# Ranking minibinder variants against a nucleoside 2-deoxyribosyltransferase

Our target was a bacterial nucleoside 2-deoxyribosyltransferase. The site was mostly helical and rich in hydrophobic residues, running from Phe74 and Phe75, past Met96, Ile100 and Trp103, to Trp122 and Phe126.

Target sequence: MIRHVRFNWWGSMRFFIAGIIQGSISELEIHSQEYRIRIREMLKNHFPEAGVFCPIEHHPNSLHYAFEKGQRTFFDLMARAGEADVLVAFLPEASMGTAIEMWEAFQHGRVVLAISPLKENWVVKFLTDAVVNSLEDLEDFITSGELDMLIERKRSSRQQ

We began with a two-helix minibinder of 64 residues: GKLSFDNPDDQKELERRFAELADFFKRMEKLEKESAGAGGATEEDKELFFSEARRMADFLDRRR

This is the structural model for those sequences.
Amino acid sequence: MIRHVRFNWWGSMRFFIAGIIQGSISELEIHSQEYRIRIREMLKNHFPEAGVFCPIEHHPNSLHYAFEKGQRTFFDLMARAGEADVLVAFLPEASMGTAIEMWEAFQHGRVVLAISPLKENWVVKFLTDAVVNSLEDLEDFITSGELDMLIERKRSSRQQ
Amino acid sequence: GKLSFDNPDDQKELERRFAELADFFKRMEKLEKESAGAGGATEEDKELFFSEARRMADFLDRRR
Repeated sequence: MIRHVRFNWWGSMRFFIAGIIQGSISELEIHSQEYRIRIREMLKNHFPEAGVFCPIEHHPNSLHYAFEKGQRTFFDLMARAGEADVLVAFLPEASMGTAIEMWEAFQHGRVVLAISPLKENWVVKFLTDAVVNSLEDLEDFITSGELDMLIERKRSSRQQ
Repeated sequence: GKLSFDNPDDQKELERRFAELADFFKRMEKLEKESAGAGGATEEDKELFFSEARRMADFLDRRR
């Protein structure tokens, strides 16, 4: 059935899931990564044809990378963040790596959405198109169609 | 254009770019804490943030 085939990139959204892995570059402590699974599920349920890129799935052992590979991985992830259609950032606390990815997406005119309680953090405040407080609020933002409207508004602005 | 970690000169440039980005975000964090103590971000704070961000973006793109 031809109805099941998308003929252009407009029907295949690319999402980048950003979020804290380490609290700072000097710390090797890893935060729980369950939020990535939840975000992926929410996105795939609402956008079943979307590509969802999650750095930890491609680099599950990145904390153990030698210095040179770690740097290469870091800058490759920056580039991927700028090439996605939508960056979804989980920021329960500040993360320099996530901030850099949000910056790249912002610079390329991509949709930047954050899940964060940090209302006065300037990265969260100034680099985002929308901020929600929790994963539950994110789910509502997606299922209500608010994310769809945000994506469409951003695409219309870029094409002008 | 694209920098490669397999080239030592490019690796040095990538390290410099990371240090500049890290420094930028550290400076902005300090200013945001000062702003929070004064009642939150103003329009002047927003203008400062984007002014510095644009300068950083231009600096990082000059490799070409």

Each variant was built from, and compared with, the best design so far. All structures and outcomes here were predicted by computation, and none was tested experimentally.

## Aspartate 6 to tyrosine, leucine 14 to tyrosine, alanine 53 to arginine

So, this variant was predicted to bind worse than the start. Originally, binder Asp6 formed a salt bridge with target Arg72, while Leu14 and Ala53 touched target Phe75 and Trp103, respectively. The variant could not be placed reliably, leaving the cause open.

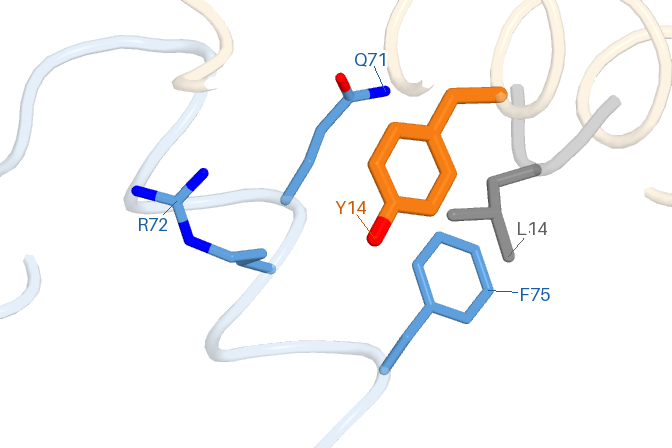
Leucine 14 to tyrosine, overlaid on the earlier pose, with the old side chain gray, the new orange, and target Gln71, Arg72 and Phe75 blue. Each close-up shows one of several predicted models, with close polar atoms joined by dashes; the text follows the consensus of the predictions, so the two can differ.

## Alanine 53 to methionine

Modelling placed this mutation far above the start, and it was kept. On the binder's second helix, both alanine and methionine lay against target Trp103. The longer, flexible side chain probably covered that broad ring more fully, although contacts along the first helix also shifted.

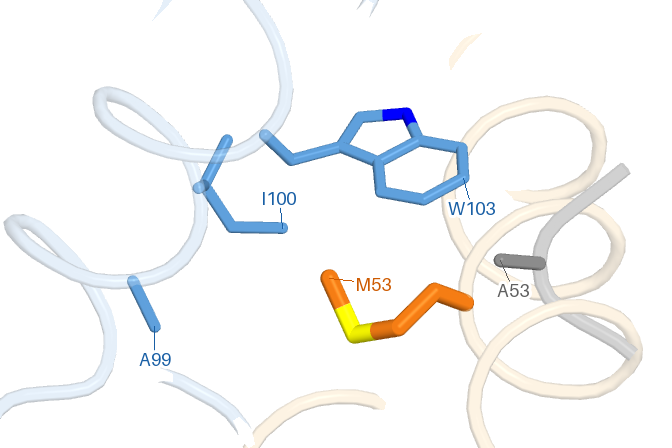
Alanine 53 to methionine, with target Ala99, Ile100 and Trp103.

## Alanine 22 to phenylalanine, phenylalanine 25 to tryptophan, lysine 46 to phenylalanine

For this trio, predicted binding was far lower than for the best design so far. Binder Ala22 had grazed target Met96, Phe25 had nestled against target Met96, Ala99 and Ile100, and Lys46 had met target Phe126. No dependable pose emerged; perhaps the bulky rings crowded the interface.

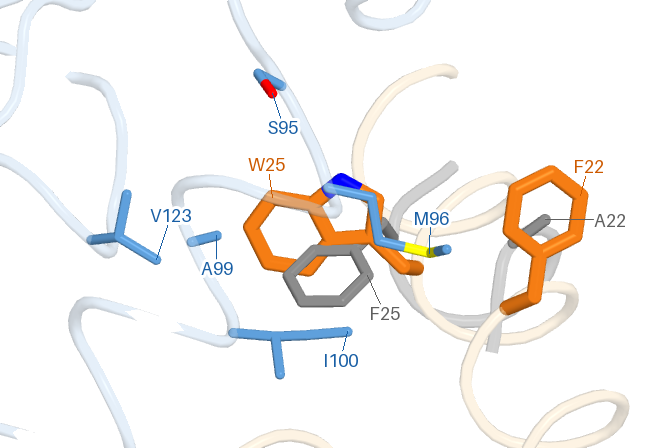
Phenylalanine 25 to tryptophan and alanine 22 to phenylalanine, with target Met96, Ala99 and Ile100.

## Phenylalanine 25 to serine, glutamate 29 to valine, alanine 36 to asparagine

The prediction classed this design as strongly affinity-reducing. Binder Ser25 kept target Met96 but lost Ala99 and Ile100. Binder position 29 still had no lasting partner and position 36 still touched target Glu120, so the missing ring was the likeliest cause.

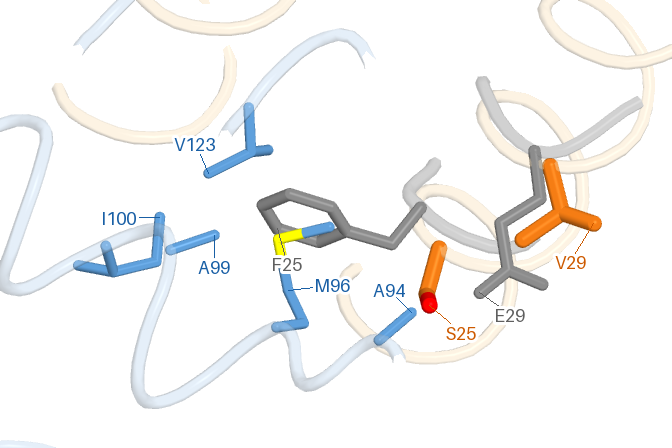
Phenylalanine 25 to serine and glutamate 29 to valine, with target Met96, Ala99 and Ile100.

## Alanine 57 to serine

This variant's affinity was estimated to be close to that of the best design so far, which stayed in place. Binder Ser57 preserved alanine's packing against target Trp103 and added a hydrogen bond to it. That bond may only have repaid the cost of taking a hydroxyl out of water.

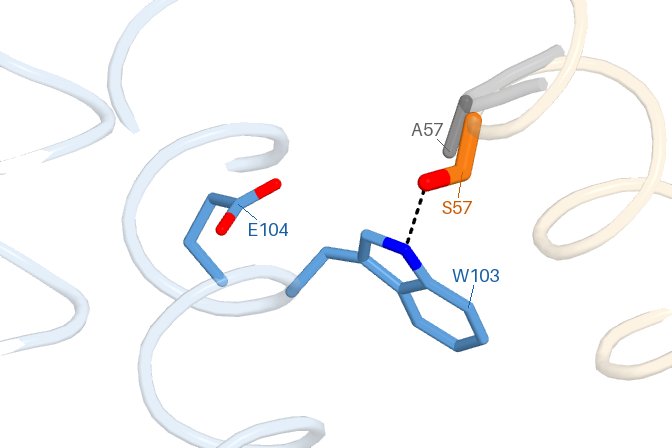
Alanine 57 to serine, with target Trp103 and Glu104.

## Phenylalanine 5 to glutamate, glutamate 32 to isoleucine

These mutations rendered the binder weaker in the prediction. In the binder's opening loop, Glu5 gave up phenylalanine's contacts with target Gln71, Arg72 and Phe75, and neighbouring Asp6 lost its salt bridge. Binder Ile32 still touched target Asn121 and Trp122, but lacked glutamate's hydrogen bond to the Trp122 backbone. Either mutation could have mattered.

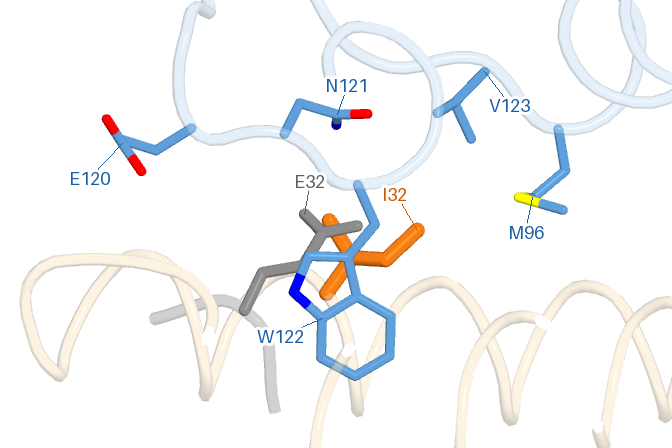
Glutamate 32 to isoleucine, with target Asn121 and Trp122.

## Phenylalanine 5 to alanine, phenylalanine 18 to tyrosine, phenylalanine 50 to tryptophan

The story here was far worse predicted binding. The binder's Phe5 and Phe18 had shared target Gln71 and Phe75, while its Phe50 lay among target Trp103, Phe106, Phe126 and Leu127. Both ends of the interface changed, and without a trustworthy pose the contacts could not explain the loss.

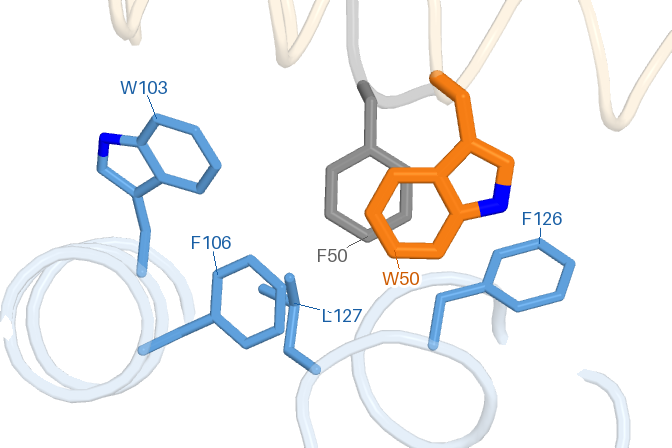
Phenylalanine 50 to tryptophan, with target Trp103, Phe106, Phe126 and Leu127.

## Phenylalanine 5 to leucine, alanine 41 to proline

Modelling put this pair level with the best design so far, and it was not adopted. Both binder loop positions kept their partners: target Gln71, Arg72 and Phe75 for Leu5, and target Trp122, Lys125 and Phe126 for Pro41.

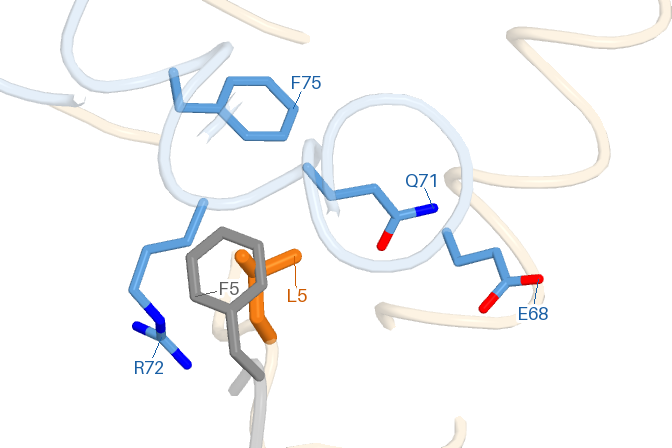
Phenylalanine 5 to leucine, with target Gln71, Arg72 and Phe75.

## Phenylalanine 5 to leucine

For this mutation alone, computed binding held steady, and the best design so far stood. Binder Leu5 touched target Gln71 and Arg72, though this time it missed Phe75. Apparently a sizeable aliphatic side chain could stand in for the ring.

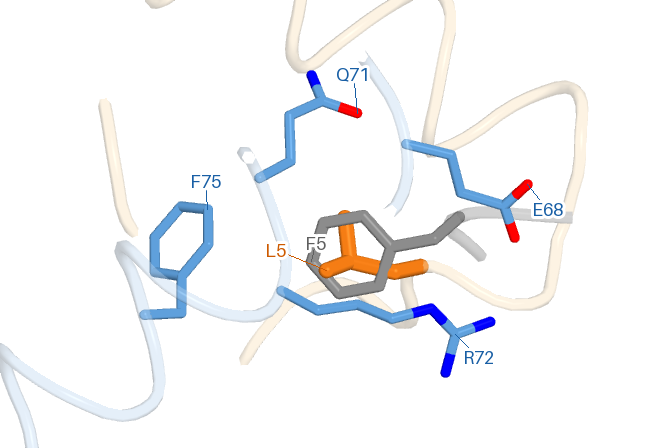
Phenylalanine 5 to leucine, with target Glu68, Gln71, Arg72 and Phe75.

## Phenylalanine 5 to leucine, arginine 63 to phenylalanine

This pair was classed as affinity-enhancing in the prediction, and both mutations went forward. Binder Leu5 retained phenylalanine's partners. At the end of the second helix, Arg63 had made no stable contact, whereas Phe63 reached target Phe75. Since leucine alone had been neutral, the new aromatic pairing probably supplied the gain.

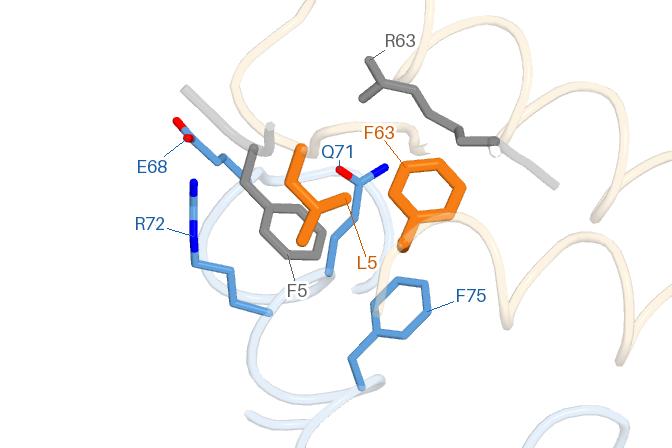
Phenylalanine 5 to leucine and arginine 63 to phenylalanine, with target Gln71, Arg72 and Phe75.

## Aspartate 45 to asparagine, arginine 54 to methionine, arginine 64 to tyrosine

Affinity here was estimated to be far below that of the best design so far. Binder positions 45 and 54 stayed against target Trp122 and Trp103, respectively. Binder Tyr64 traded arginine's salt bridge with target Glu104 for packing against target Phe75, possibly a poor exchange, although three charges vanished together.

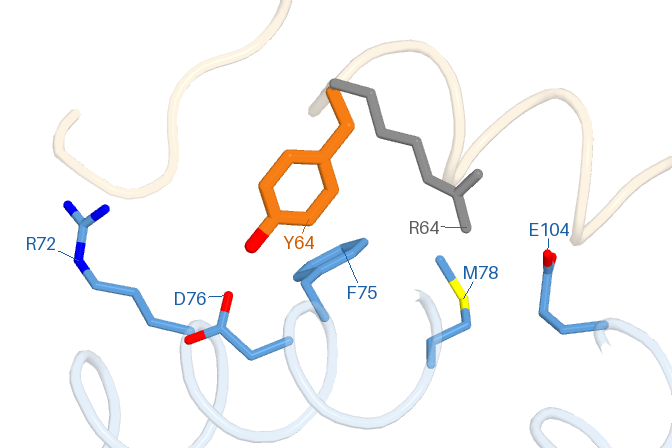
Arginine 64 to tyrosine, with target Phe75 and Glu104.

## Leucine 5 to tyrosine, glutamate 15 to isoleucine, arginine 64 to histidine

These mutations left the binder far less potent in the model. Its Tyr5 kept leucine's partners, and position 15 went from brushing target Gln71 to resting on target Phe67. Binder His64 lost the bridge to target Glu104 and found no replacement, again suggesting that the arginine mattered.

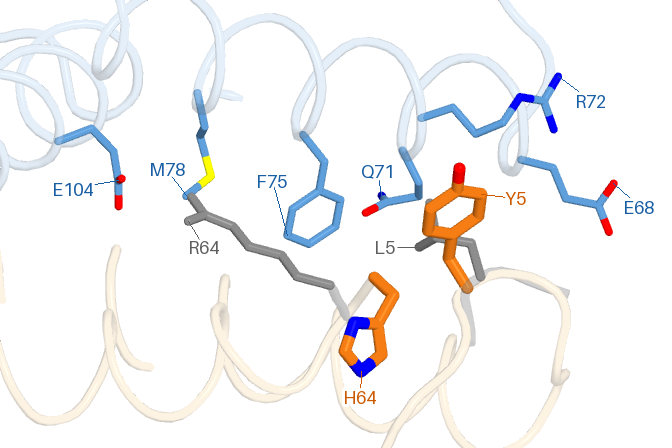
Leucine 5 to tyrosine and arginine 64 to histidine, with target Arg72, Phe75 and Glu104.

## Phenylalanine 25 to histidine, glutamate 32 to aspartate, arginine 64 to methionine

So what about this variant? It was predicted to bind far worse. Binder His25 kept target Met96 but lost Ala99 and Val123, and binder Met64 swapped the salt bridge for target Phe75 and Met78. The binder's shorter Asp32 lost the backbone hydrogen bond to target Trp122; a different bond to that residue and a salt bridge with target Lys125 evidently did not rescue the design.

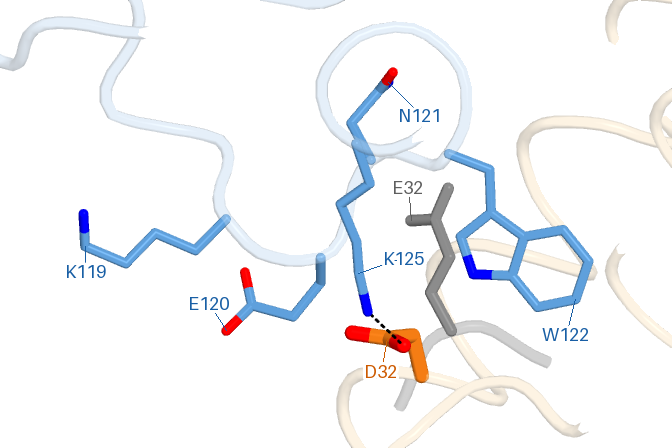
Glutamate 32 to aspartate, with target Glu120, Trp122 and Lys125.

## Glutamate 32 to histidine, methionine 53 to valine

The calculation placed this pair far below the best design so far, with no reliable pose. Binder Glu32 had bonded to the target's Trp122 backbone, and Met53 had covered target Trp103. Valine is shorter and less suited to helices, which may have contributed.

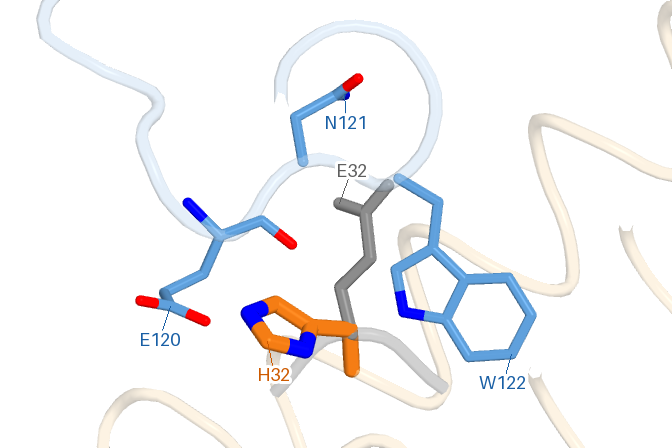
Glutamate 32 to histidine, with target Glu120, Asn121 and Trp122.

## Aspartate 6 to leucine, phenylalanine 49 to tyrosine

For this design, expected binding was far lower. Binder Leu6 lost the salt bridge to target Arg72, and neighbouring Leu5 came away too, suggesting that aspartate had anchored the loop. Binder Tyr49 kept target Trp122, Val123, Phe126 and Leu127, but its hydroxyl may have suited that greasy patch poorly.

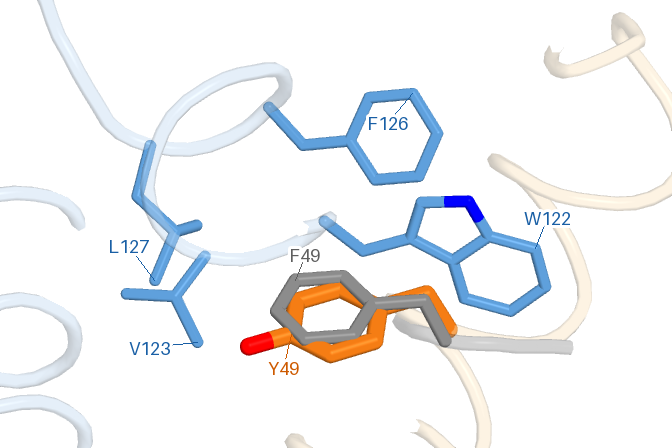
Phenylalanine 49 to tyrosine, with target Trp122, Val123, Phe126 and Leu127.

## Phenylalanine 18 to methionine, methionine 56 to phenylalanine, alanine 57 to serine

The model classed this trio as affinity-enhancing, and all three were kept. Binder Met18 held target Phe74 but released Met96. Binder Phe56 reached target Ile100, where methionine had lacked a regular partner, and Ser57 again hydrogen-bonded to target Trp103. Serine alone had been neutral earlier, so the added hydrophobic packing was a plausible contributor, though never isolated.

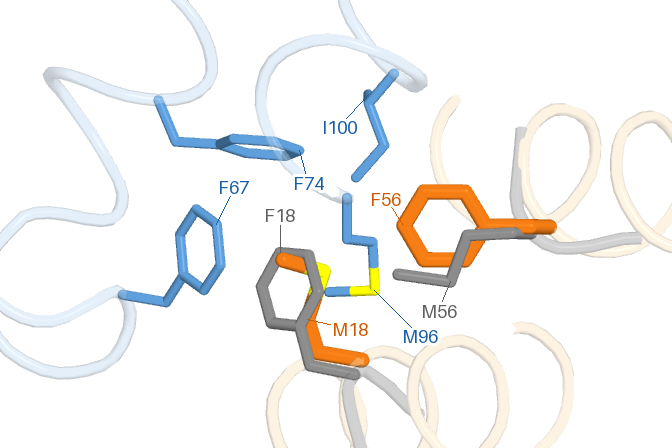
Phenylalanine 18 to methionine and methionine 56 to phenylalanine, with target Phe74, Met96 and Ile100.

## Alanine 38 to asparagine

Estimated affinity stayed close to that of the best design so far, and the mutation was dropped. Neither side chain engaged the target consistently from this spot late in the binder's first helix, which probably explained the indifference.

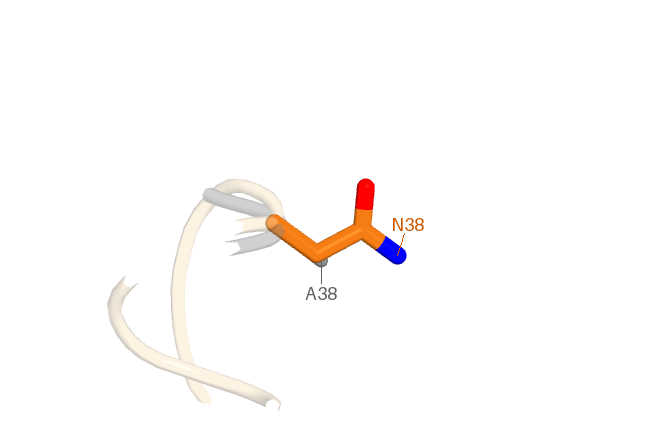
Alanine 38 to asparagine, with no target residue close enough to draw.

## Alanine 22 to isoleucine, leucine 31 to tryptophan

These mutations made predicted binding weaker. Binder Ile22 kept target Met96 and added target Leu63, while Trp31, like leucine, leaned on target Trp122. Elsewhere, binder Phe56 lost target Ile100 and binder Ala36 lost target Glu120, so the extra bulk may have disturbed the fit.

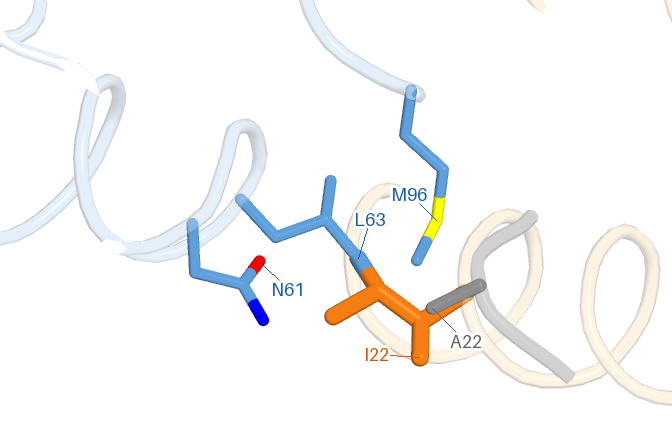
Alanine 22 to isoleucine, with target Leu63 and Met96.

## Leucine 5 to alanine, phenylalanine 25 to glutamate, glutamate 32 to histidine

The upshot for this variant was far worse predicted binding. Binder Ala5 lost leucine's partners and merely grazed target Glu68. Binder Glu25 brought charge to a hydrophobic patch and kept only target Met96, while His32 kept only target Asn121. The pose shifted, plausibly because several anchors weakened together.

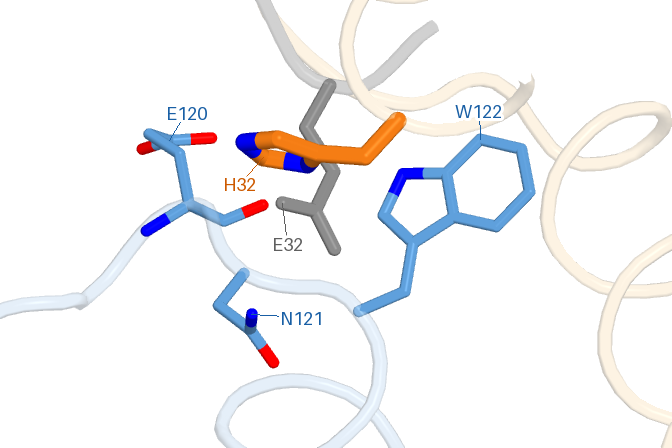
Glutamate 32 to histidine, with target Glu120, Asn121 and Trp122.

## What this target wants from a binder

The best design overall carried Leu5, Met18, Met53, Phe56, Ser57 and Phe63. It ranked far above the start in predicted binding, with a confidently modelled interface.

Final sequence: GKLSLDNPDDQKELERRMAELADFFKRMEKLEKESAGAGGATEEDKELFFSEMRRFSDFLDRFR

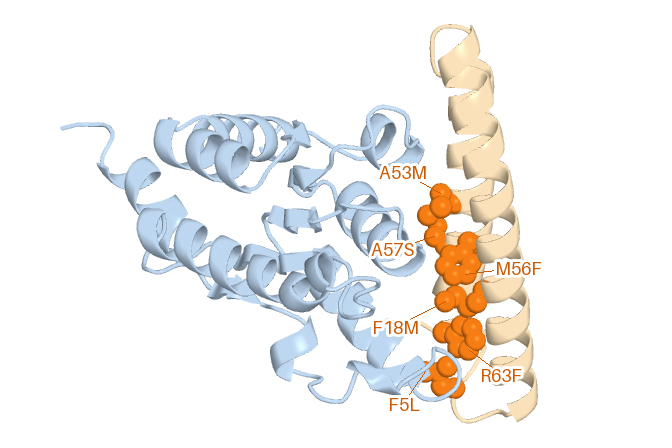
The final complex, with the target pale blue, the binder pale orange and side chains that differ from the start as orange spheres.

The predictions favored hydrophobic coverage from the binder's second helix. The clearest case was methionine at 53 against target Trp103, followed by phenylalanine at 63 against target Phe75 and, less certainly, at 56 against target Ile100. The binder's Phe25, Phe49 and Phe50 supplied further packing, and its position 5 accepted leucine or phenylalanine.

They also favored keeping three polar anchors: binder Asp6 to target Arg72, binder Glu32 to the target's Trp122 backbone, and binder Arg64 to target Glu104. The changes to avoid, judging only from combined mutations, were replacing those anchors, putting alanine or glutamate at binder position 5, enlarging Ala22, and exchanging the phenylalanines at 25, 49 or 50, even for other aromatics.